Antibody substitutions against an MPN domain-containing protein

The target is an MPN domain-containing protein from Morganellaceae.

Target sequence: MKQQIHEVREYLSQQLYRTEQLSSPKDTEDFLAVHLGDKEQEVFAVIFLNGQNQVIQYAEMFNGTINYTSIFPREIAKLGLKLNAANIICAHNHPSGTPTPSESDIAATRTLKETMKLLDITLLDHIIVAGGKTVSLAERGLV

Starting antibody Fv, with heavy and light chains each numbered sequentially: VH: EVQLVESGGGLVQPGGSLRLSCAASGYTYLSEYIHWVRQAPGKGLEWIGGIDLLDGQIIFSPKFKGRFTISADTSKNTAYLQMNSLRAEDTAVYYCARLDRRTRGFYWGQGTLVTVSS VL: DIQMTQSPSSLSASVGDRVTITCRASSSSRYGIFHWYQQKPGKAPKLLIYSASTLQSGVPSRFSGSRSGTDFTLTISSLQPEDFATYYCQQTFGLITFGQGTKVEIK

Modelled complex:
Amino acid sequence: MKQQIHEVREYLSQQLYRTEQLSSPKDTEDFLAVHLGDKEQEVFAVIFLNGQNQVIQYAEMFNGTINYTSIFPREIAKLGLKLNAANIICAHNHPSGTPTPSESDIAATRTLKETMKLLDITLLDHIIVAGGKTVSLAERGLV
Amino acid sequence: EVQLVESGGGLVQPGGSLRLSCAASGYTYLSEYIHWVRQAPGKGLEWIGGIDLLDGQIIFSPKFKGRFTISADTSKNTAYLQMNSLRAEDTAVYYCARLDRRTRGFYWGQGTLVTVSS
Amino acid sequence: DIQMTQSPSSLSASVGDRVTITCRASSSSRYGIFHWYQQKPGKAPKLLIYSASTLQSGVPSRFSGSRSGTDFTLTISSLQPEDFATYYCQQTFGLITFGQGTKVEIK
């Protein structure tokens, strides 16, 4: 726990210097495809947005098999509150190249949405990146 | 409840400067984002920019960057709009608005009139 | 940048009429948070509807909002004399953008 927290904090500090401007859903999907598209393992990332939906920070927060037990809403919440974020977009890649959302992806999205809403942070979307393609769970009514 | 009061408007000659103030008061804590919007007589709403009162981060409409600057005094819960090199087309009612974290909507002050004429 | 095209620019209607105002976003705006404001002459704008369809507290139920793709609609189901005003849409992803406004005049 303490070692994982230190690693996340150090990683997040480095990510703070890589903020990019996003002005549309397409820009968001293109940004995520570039950053997650060639990852060898599953990476769960979060884009933190201010109340004007400008990017505050992009953070790659969790690695390895992404499922309900490997995504920690409290860690996303801690960073969101530190950054004074108002909205987030989360994303992960499927190294398999198949962009189809799993039942686990859907369940994790629902839990994250509910957790963030209690803190007045809106989850706008969950994007899956696979084989140069993106799939938006929001477009499928799953957010 | 948070209330916003704009001040500093008035008559100014072309080429002049004005600083508008937007004081936030009321509820015991935090107005997070203050934005400036103007409206020329008989015209629509035009967003100028905004500031996060917590950390001083500023955003601007590309149209207004350069002649206008935004700042804040967080100890006074007050945002400022500094307008320089004013022109006749800058004549407008200038509103400040807070962006509510929950609704993401603007909640507006009463506005202050700026008239730029010879 | 997302541009908002609002129509009509003005309309006249009788008390009791159903009034519909539309706003179209120039590109996909599923991340944009969309609002409707009412502005009466000499007054500041007032939030009517937030997040496309949620009524702000204290707003009469004759107001409603809806979204279909990039099209956003404000409807007044039965126009009242106090609804004489100008209405604006707003989007908030990236830069903040307002529609041009729709002036509603009561016959």
């Amino acid at each position: 726990m303490k070692q994982q927290i230190h690693e996340v904090r150090e990683y997040l500090s480095q990510q703070l210097y890589r903020t990019e401007q996003l002005s549309s859903p397409k820009d968001t999907e293109d940004f995520l495809a570039v950053h997650l598209g060639d990852k060898e393992q599953e990476v769960f990332a979060v884009i933190f947005l201010n109340g004007q939906n400008q990017v505050i920070q992009y953070a790659e927060m969790f690695n390895g098999t992404i499922n309900y037990t490997s995504i920690f809403p409290r860690e996303i919440a801690k960073l969101g509150l530190k950054l004074n974020a108002a909205n987030i977009i989360c994303a992960h890649n499927h190294p398999s190249g198949t962009p189809t959302p799993s039942e686990s992806d859907i369940a994790a999205t629902r839990t994250l949405k509910e957790t963030m809403k209690l803190l007045d942070i809106t989850l706008l979307d969950h994007i899956i990146v696979a084989g140069g393609k993106t799939v938006s769970l929001a477009e499928r009514g799953l957010v | 409840e948070v209330q916003l009061v704009e001040s500093g408007g008035g008559l100014v000659q072309p080429g002049g400067s004005l600083r508008l103030s937007c004081a936030a008061s009321g509820y015991t804590y935090l107005s997070e984002y203050i934005h400036w919007v103007r409206q020329a007589p008989g015209k629509g709403l035009e967003w100028i920019g905004g500031i996060d009162l917590l950390d001083g981060q500023i955003i601007f409409s590309p149209k207004f960057k350069g002649r206008f600057t935004i700042s804040a005094d967080t100890s006074k819960n007050t945002a400022y709009l500094q307008m320089n090199s004013l022109r006749a087309e800058d004549t407008a009612v200038y509103y400040c608005a807070r962006l509510d974290r929950r609704t993401r909507g603007f909640y507006w002050g009463q506005g202050t009139l700026v008239t730029v004429s010879s | 940048d997302i541009q908002m095209t609002q129509s009509p620019s003005s309309l006249s209607a009788s008390v009791g009429d159903r009034v519909t105002i539309t706003c179209r976003a120039s590109s996909s705006s599923r991340y944009g948070i969309f609002h409707w404001y009412q502005q009466k002459p000499g007054k500041a704008p007032k939030l009517l509807i937030y997040s496309a369809s949620t009524l702000q507290s204290g707003v009469p139920s004759r107001f409603s909002g809806s979204r279909s793709g990039t099209d956003f609609t404000l409807t007044i189901s039965s126009l009242q004399p106090e609804d004489f005003a100008t209405y604006y849409c707003q989007q908030t992803f990236g830069l903040i953008t307002f529609g041009q406004g729709t002036k509603v005049e009561i016959k």

All structures here are computed, and whether a substitution strengthens, weakens or preserves binding is likewise a prediction rather than a measurement.

Q: If heavy R101E is made in the starting design, would you call the result a stronger or weaker binder?

A: Weaker, by prediction. In CDR-H3, R101 packs against target N84 and hydrogen-bonds to its side chain and to the backbone of N84 and A85. The mutant cannot be placed on the target with confidence. Arginine donates hydrogen bonds that backbone carbonyls can accept, whereas glutamate is shorter, negative and no donor, which probably explains the loss. The starting design remains the working design.

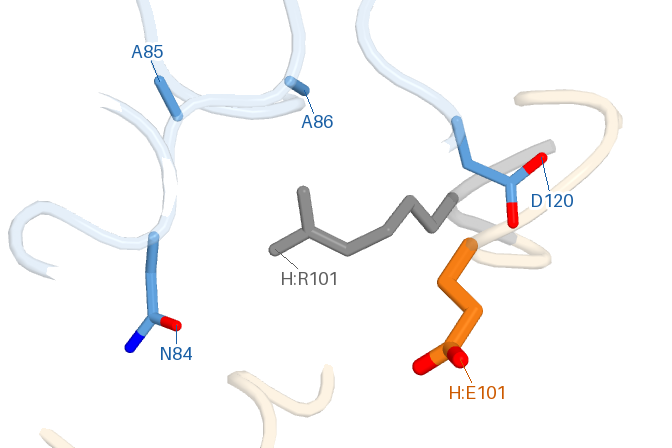
Heavy R101E near target N84, A85, A86 and D120, with the old side chain gray, the new one orange and target residues blue. The close-ups each come from a single predicted structure, whose polar contacts are dashed; some don't hold up in repeat predictions, and the text doesn't count them.

Q: Would heavy R104K tighten or loosen the grip on the target?

A: Tighten it, the prediction says. R104, also in CDR-H3, hydrogen-bonds to target N87, T122 and the backbone of A86 and D120. Lysine keeps the bonds to T122 and D120 and still packs on A86, while heavy R102 comes to rest against D120. A shorter list of bonds can thus go with a better outcome, perhaps because the slimmer side chain keeps the charge and fits more easily. K104 joins the working design.

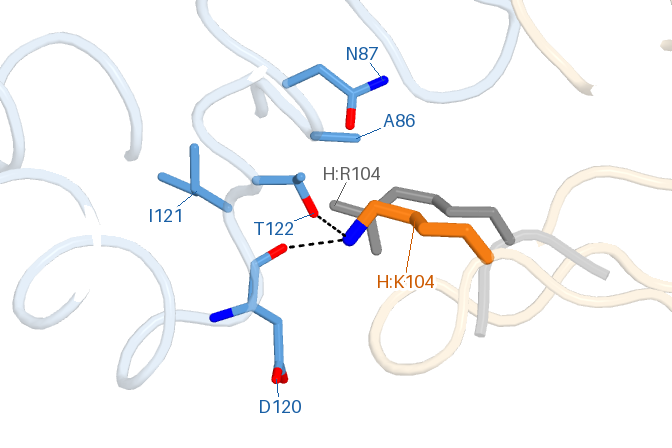
Heavy R104K with target A86, N87, D120, I121 and T122.

Q: Should heavy L99I be considered a gain-of-binding variant?

A: No, it is predicted to lose a great deal of binding. L99 in CDR-H3 only grazes target G51, yet the mutant has no reliable bound arrangement. So faint a contact does not explain the result. Isoleucine branches closer to the backbone and may disturb the shape of the loop. L99 stays.

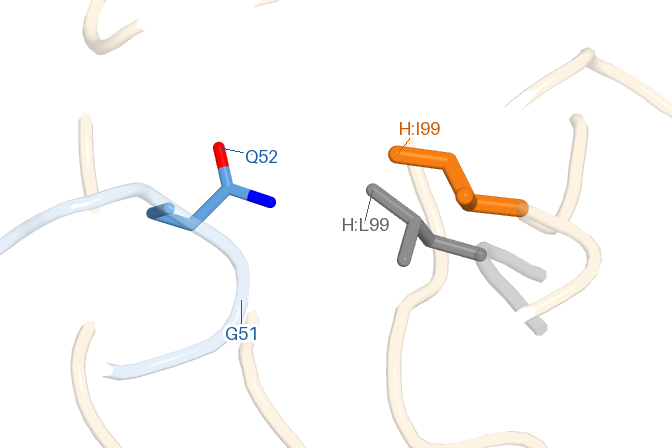
Heavy L99I with target G51 and Q52.

Q: How would you describe the impact of heavy I59M together with heavy R101S on binding?

A: Negative, according to the prediction. I59 in CDR-H2 packs on target Q52, and R101 bonds to N84 and the A85 backbone. The mutant's placement is too uncertain to assign new contacts. Serine probably lacks arginine's reach, which would fit the earlier result with glutamate, but the flexible methionine could also be responsible. Neither substitution is kept.

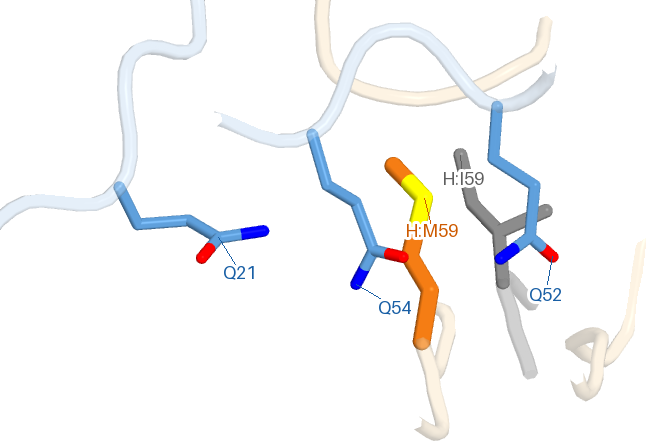
Heavy I59M with target Q21, Q52 and Q54.

Q: With light I33F, is the result a stronger or weaker binder?

A: Stronger, as modelled. I33 in CDR-L1 packs on target L124, and phenylalanine covers both L124 and T122. The broad ring likely makes better use of this partly nonpolar patch. Nearby, heavy K104 gains a hydrogen bond to target N87 and gives up its packing on A86. F33 is carried forward.

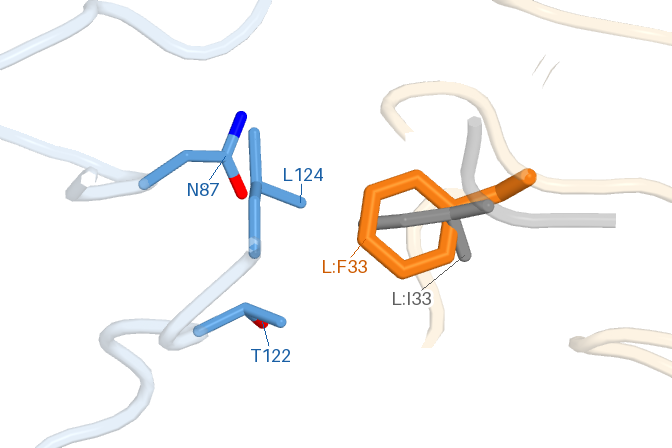
Light I33F with target N87, T122 and L124.

Q: Does heavy L54F tighten or loosen the grip?

A: It is expected to tighten it. L54 in CDR-H2 rests on target N84, while phenylalanine also reaches L83 at the end of the adjoining helix. Light F93 picks up target L22 as well. The added nonpolar contact plausibly outweighs what is lost: the bond from heavy R101 to the N84 backbone and the packing of light F33 on T122. F54 enters the working design.

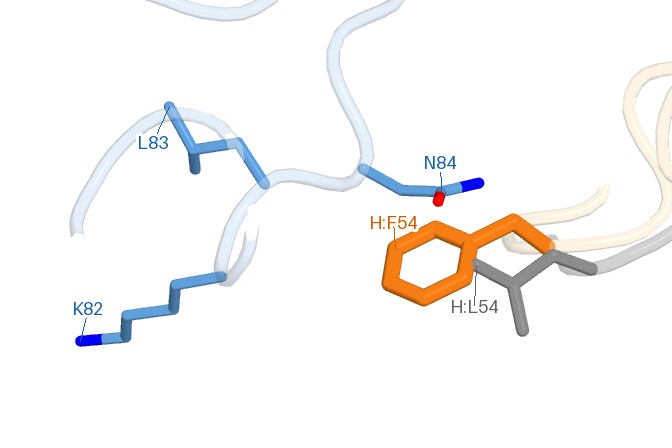
Heavy L54F with target K82, L83 and N84.

Q: Does light G94V count as a gain-of-binding variant?

A: No, predicted binding is about the same. G94 in CDR-L3 just brushes target Q21, and valine makes only glancing contact with L22, S23 and Q52. Heavy Y33 trades packing on target Q52 for A86. There seems to be room for a side chain, but nothing firm for a nonpolar one to rest on. The working design keeps G94.

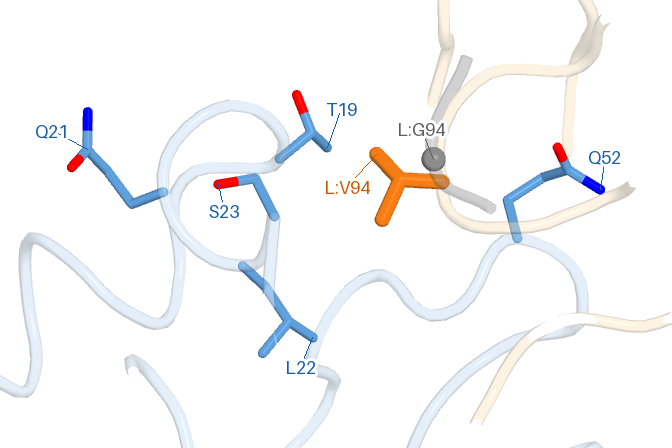
Light G94V with target T19, Q21, L22, S23 and Q52.

Q: What impact does heavy K104Q have on binding?

A: Negative, most likely, going by the model. In the working design K104 bonds to target N87, T122 and the A86 backbone, and packs on T122. Glutamine retains only the bonds to N87 and T122. Heavy H35 also stops packing on target Q52, although heavy Y33 picks up A86. Taken with the arginine comparison, this suggests a preference for a slender, positively charged side chain. K104 stays.

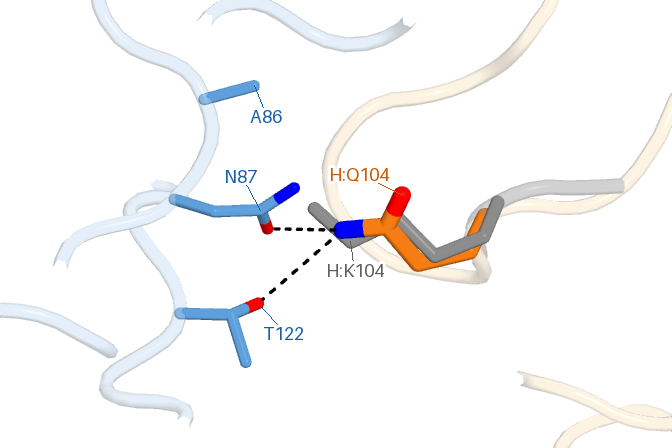
Heavy K104Q with target A86, N87 and T122.

Q: If light Y31P is made, would you expect a stronger or weaker binder?

A: Much weaker, by prediction. Y31 in CDR-L1 lies against target L22, P25, I89, L124 and D125, and hydrogen-bonds to D125. Proline makes no lasting contact, and the antibody shifts on the target. Heavy Y33 loses its hold on target N50 and G51, and heavy I51 its backbone bond to Q52. Removing the aromatic ring and constraining the loop probably dislodges an anchor that both chains rely on. Y31 is retained.

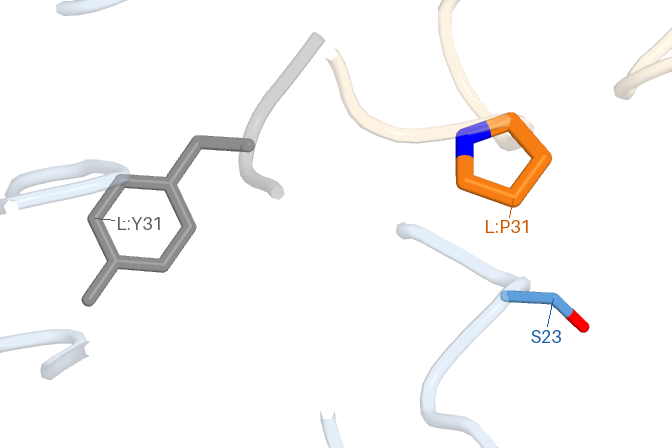
Light Y31P near target S23, with the old binder laid onto the new pose.

Q: Would light F33H combined with light F93N tighten or loosen the grip?

A: Loosen it greatly, the model suggests. F33 packs on target L124, and F93 in CDR-L3 on L22. Histidine merely skims G51, N53, N87 and L124, while asparagine bonds to N53 and the S23 backbone. Heavy I51 loses its bond to target Q52, and heavy R101 swaps packing on D120 for a bond to the N84 backbone. The new polar contacts apparently cannot replace aromatic packing on leucines, though the cost cannot be divided between the substitutions. Both phenylalanines stay.

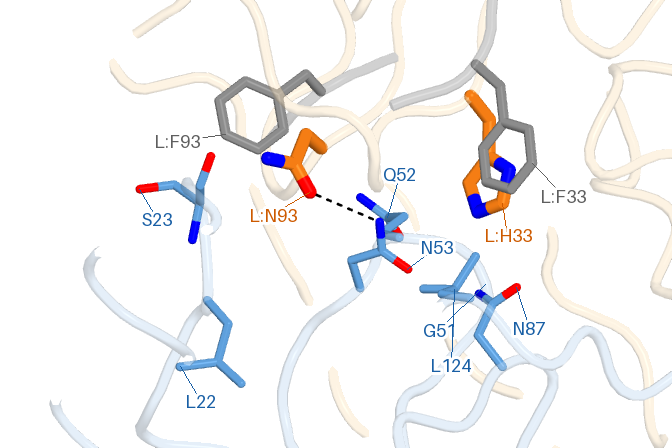
Light F93N and F33H with target L22, S23, G51, Q52, N53, N87 and L124.

Q: Should light Y31F be considered a gain-of-binding variant?

A: No, it is neutral in the prediction. Phenylalanine loses tyrosine's contacts with target D125 and L22, but still packs on P25, I89 and L124, adds T28, and bonds to N53 through its backbone. Heavy Y33 again moves from target Q52 to A86. Set beside the proline mutant, this implies that the ring matters more than the hydroxyl. The working design keeps Y31.

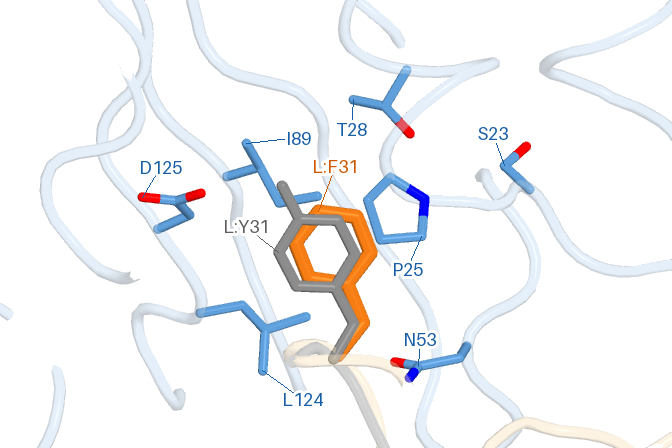
Light Y31F with target S23, P25, T28, N53, I89, L124 and D125.

Q: How would you describe the impact of heavy Q57G together with light G94S?

A: Positive, as computed. Q57 in CDR-H2 only brushes target N50, Q52 and Q54, whereas glycine bonds to Q52 through its backbone. Light S94 replaces a faint touch on target Q21 with a hydrogen bond to the L22 backbone. Heavy D52 gains a bond to target N50, heavy I59 packs on Q54, and heavy R101 bonds to the D120 backbone, though heavy K104 lets go of A86. Glycine may let its loop settle closer, and serine offers a hydroxyl that valine lacked, but neither can be credited alone. Both are carried forward.

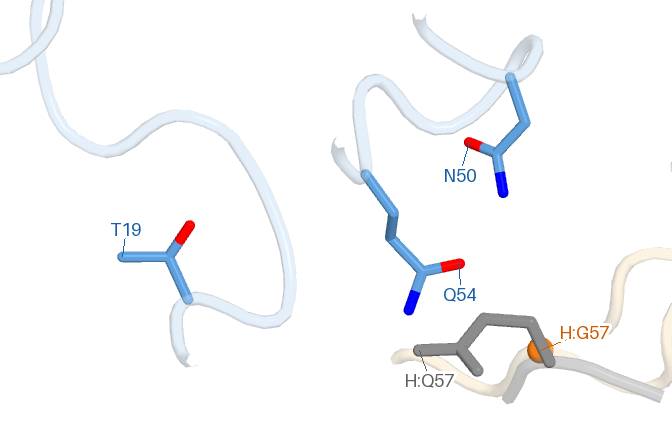
Heavy Q57G with target T19, N50 and Q54.

Q: Does light T92Y give a stronger or weaker binder?

A: A far weaker one, by prediction. T92 in CDR-L3 is in marginal contact with target N53. Tyrosine reaches the G51 backbone with a hydrogen bond, and heavy Y33, L99 and K104 gain contacts too. However, heavy I51 and G57 lose their backbone bonds to target Q52, and heavy E32 loses its bond to N84. The bulky ring probably displaces this target loop from its seat against CDR-H2. T92 stays.

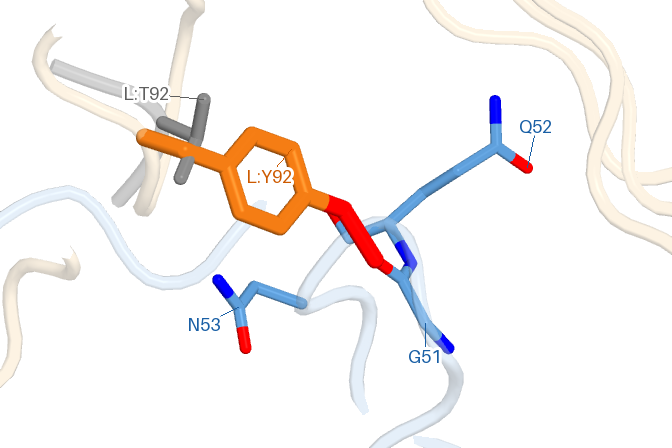
Light T92Y with target G51, Q52 and N53.

Q: Would heavy R102K tighten or loosen the grip?

A: Neither, judging by the model. R102 in CDR-H3 packs against target D120, and lysine forms a salt bridge with it. Either residue puts a positive charge beside the aspartate, which may be why the exchange matters little. R102 is kept.

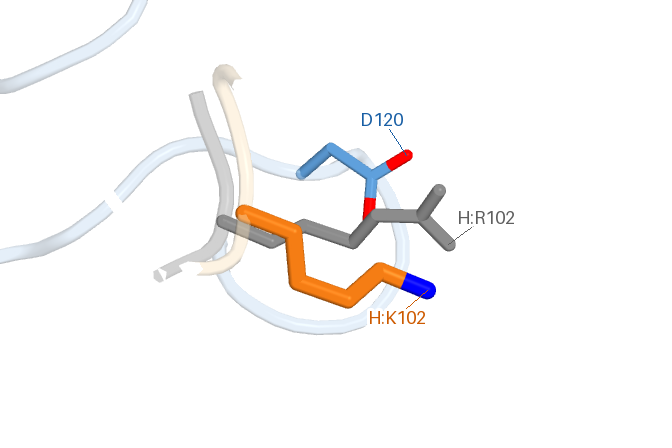
Heavy R102K with target D120.

The best design overall carries heavy L54F, Q57G and R104K with light I33F and G94S. It is predicted to bind far better than the starting design, and its interface is modelled with confidence.

Final design: VH: EVQLVESGGGLVQPGGSLRLSCAASGYTYLSEYIHWVRQAPGKGLEWIGGIDLFDGGIIFSPKFKGRFTISADTSKNTAYLQMNSLRAEDTAVYYCARLDRRTKGFYWGQGTLVTVSS VL: DIQMTQSPSSLSASVGDRVTITCRASSSSRYGFFHWYQQKPGKAPKLLIYSASTLQSGVPSRFSGSRSGTDFTLTISSLQPEDFATYYCQQTFSLITFGQGTKVEIK

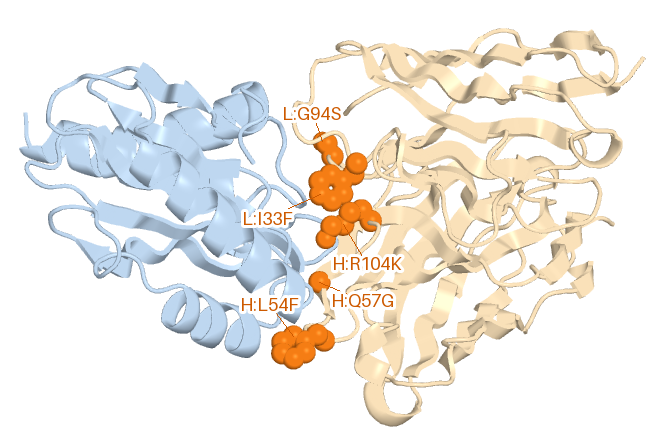
The whole final complex, with the target pale blue, the binder pale orange and side chains that differ from the start shown as orange spheres.

The predictions favor aromatic cover for the target's nonpolar residues: tyrosine or phenylalanine at light 31 over P25 and L124, and phenylalanines at light 33 and 93 against L124 and L22. They also favor phenylalanine at heavy 54, beside target N84. Along target N84 to N87 and D120 to T122, they favor long, positive hydrogen-bond donors, with arginine at heavy 101, lysine at heavy 104 and either at heavy 102. Light R30 forms salt bridges with target E29, D125 and E139, though no mutant tests its importance.

The target loop from N50 to Q54 is held by heavy Y33, H35 and CDR-H2, including backbone bonds to Q52 that are lost in several of the poorest mutants. Small residues, glycine at heavy 57 and serine at light 94, are favored as a pair. The predictions argue against glutamate at heavy 101, glutamine at heavy 104, proline at light 31, and polar replacements at light 33 and 93 together. They also warn against isoleucine at heavy 99 and tyrosine at light 92, where residues that scarcely meet the target still appear to matter for the fit.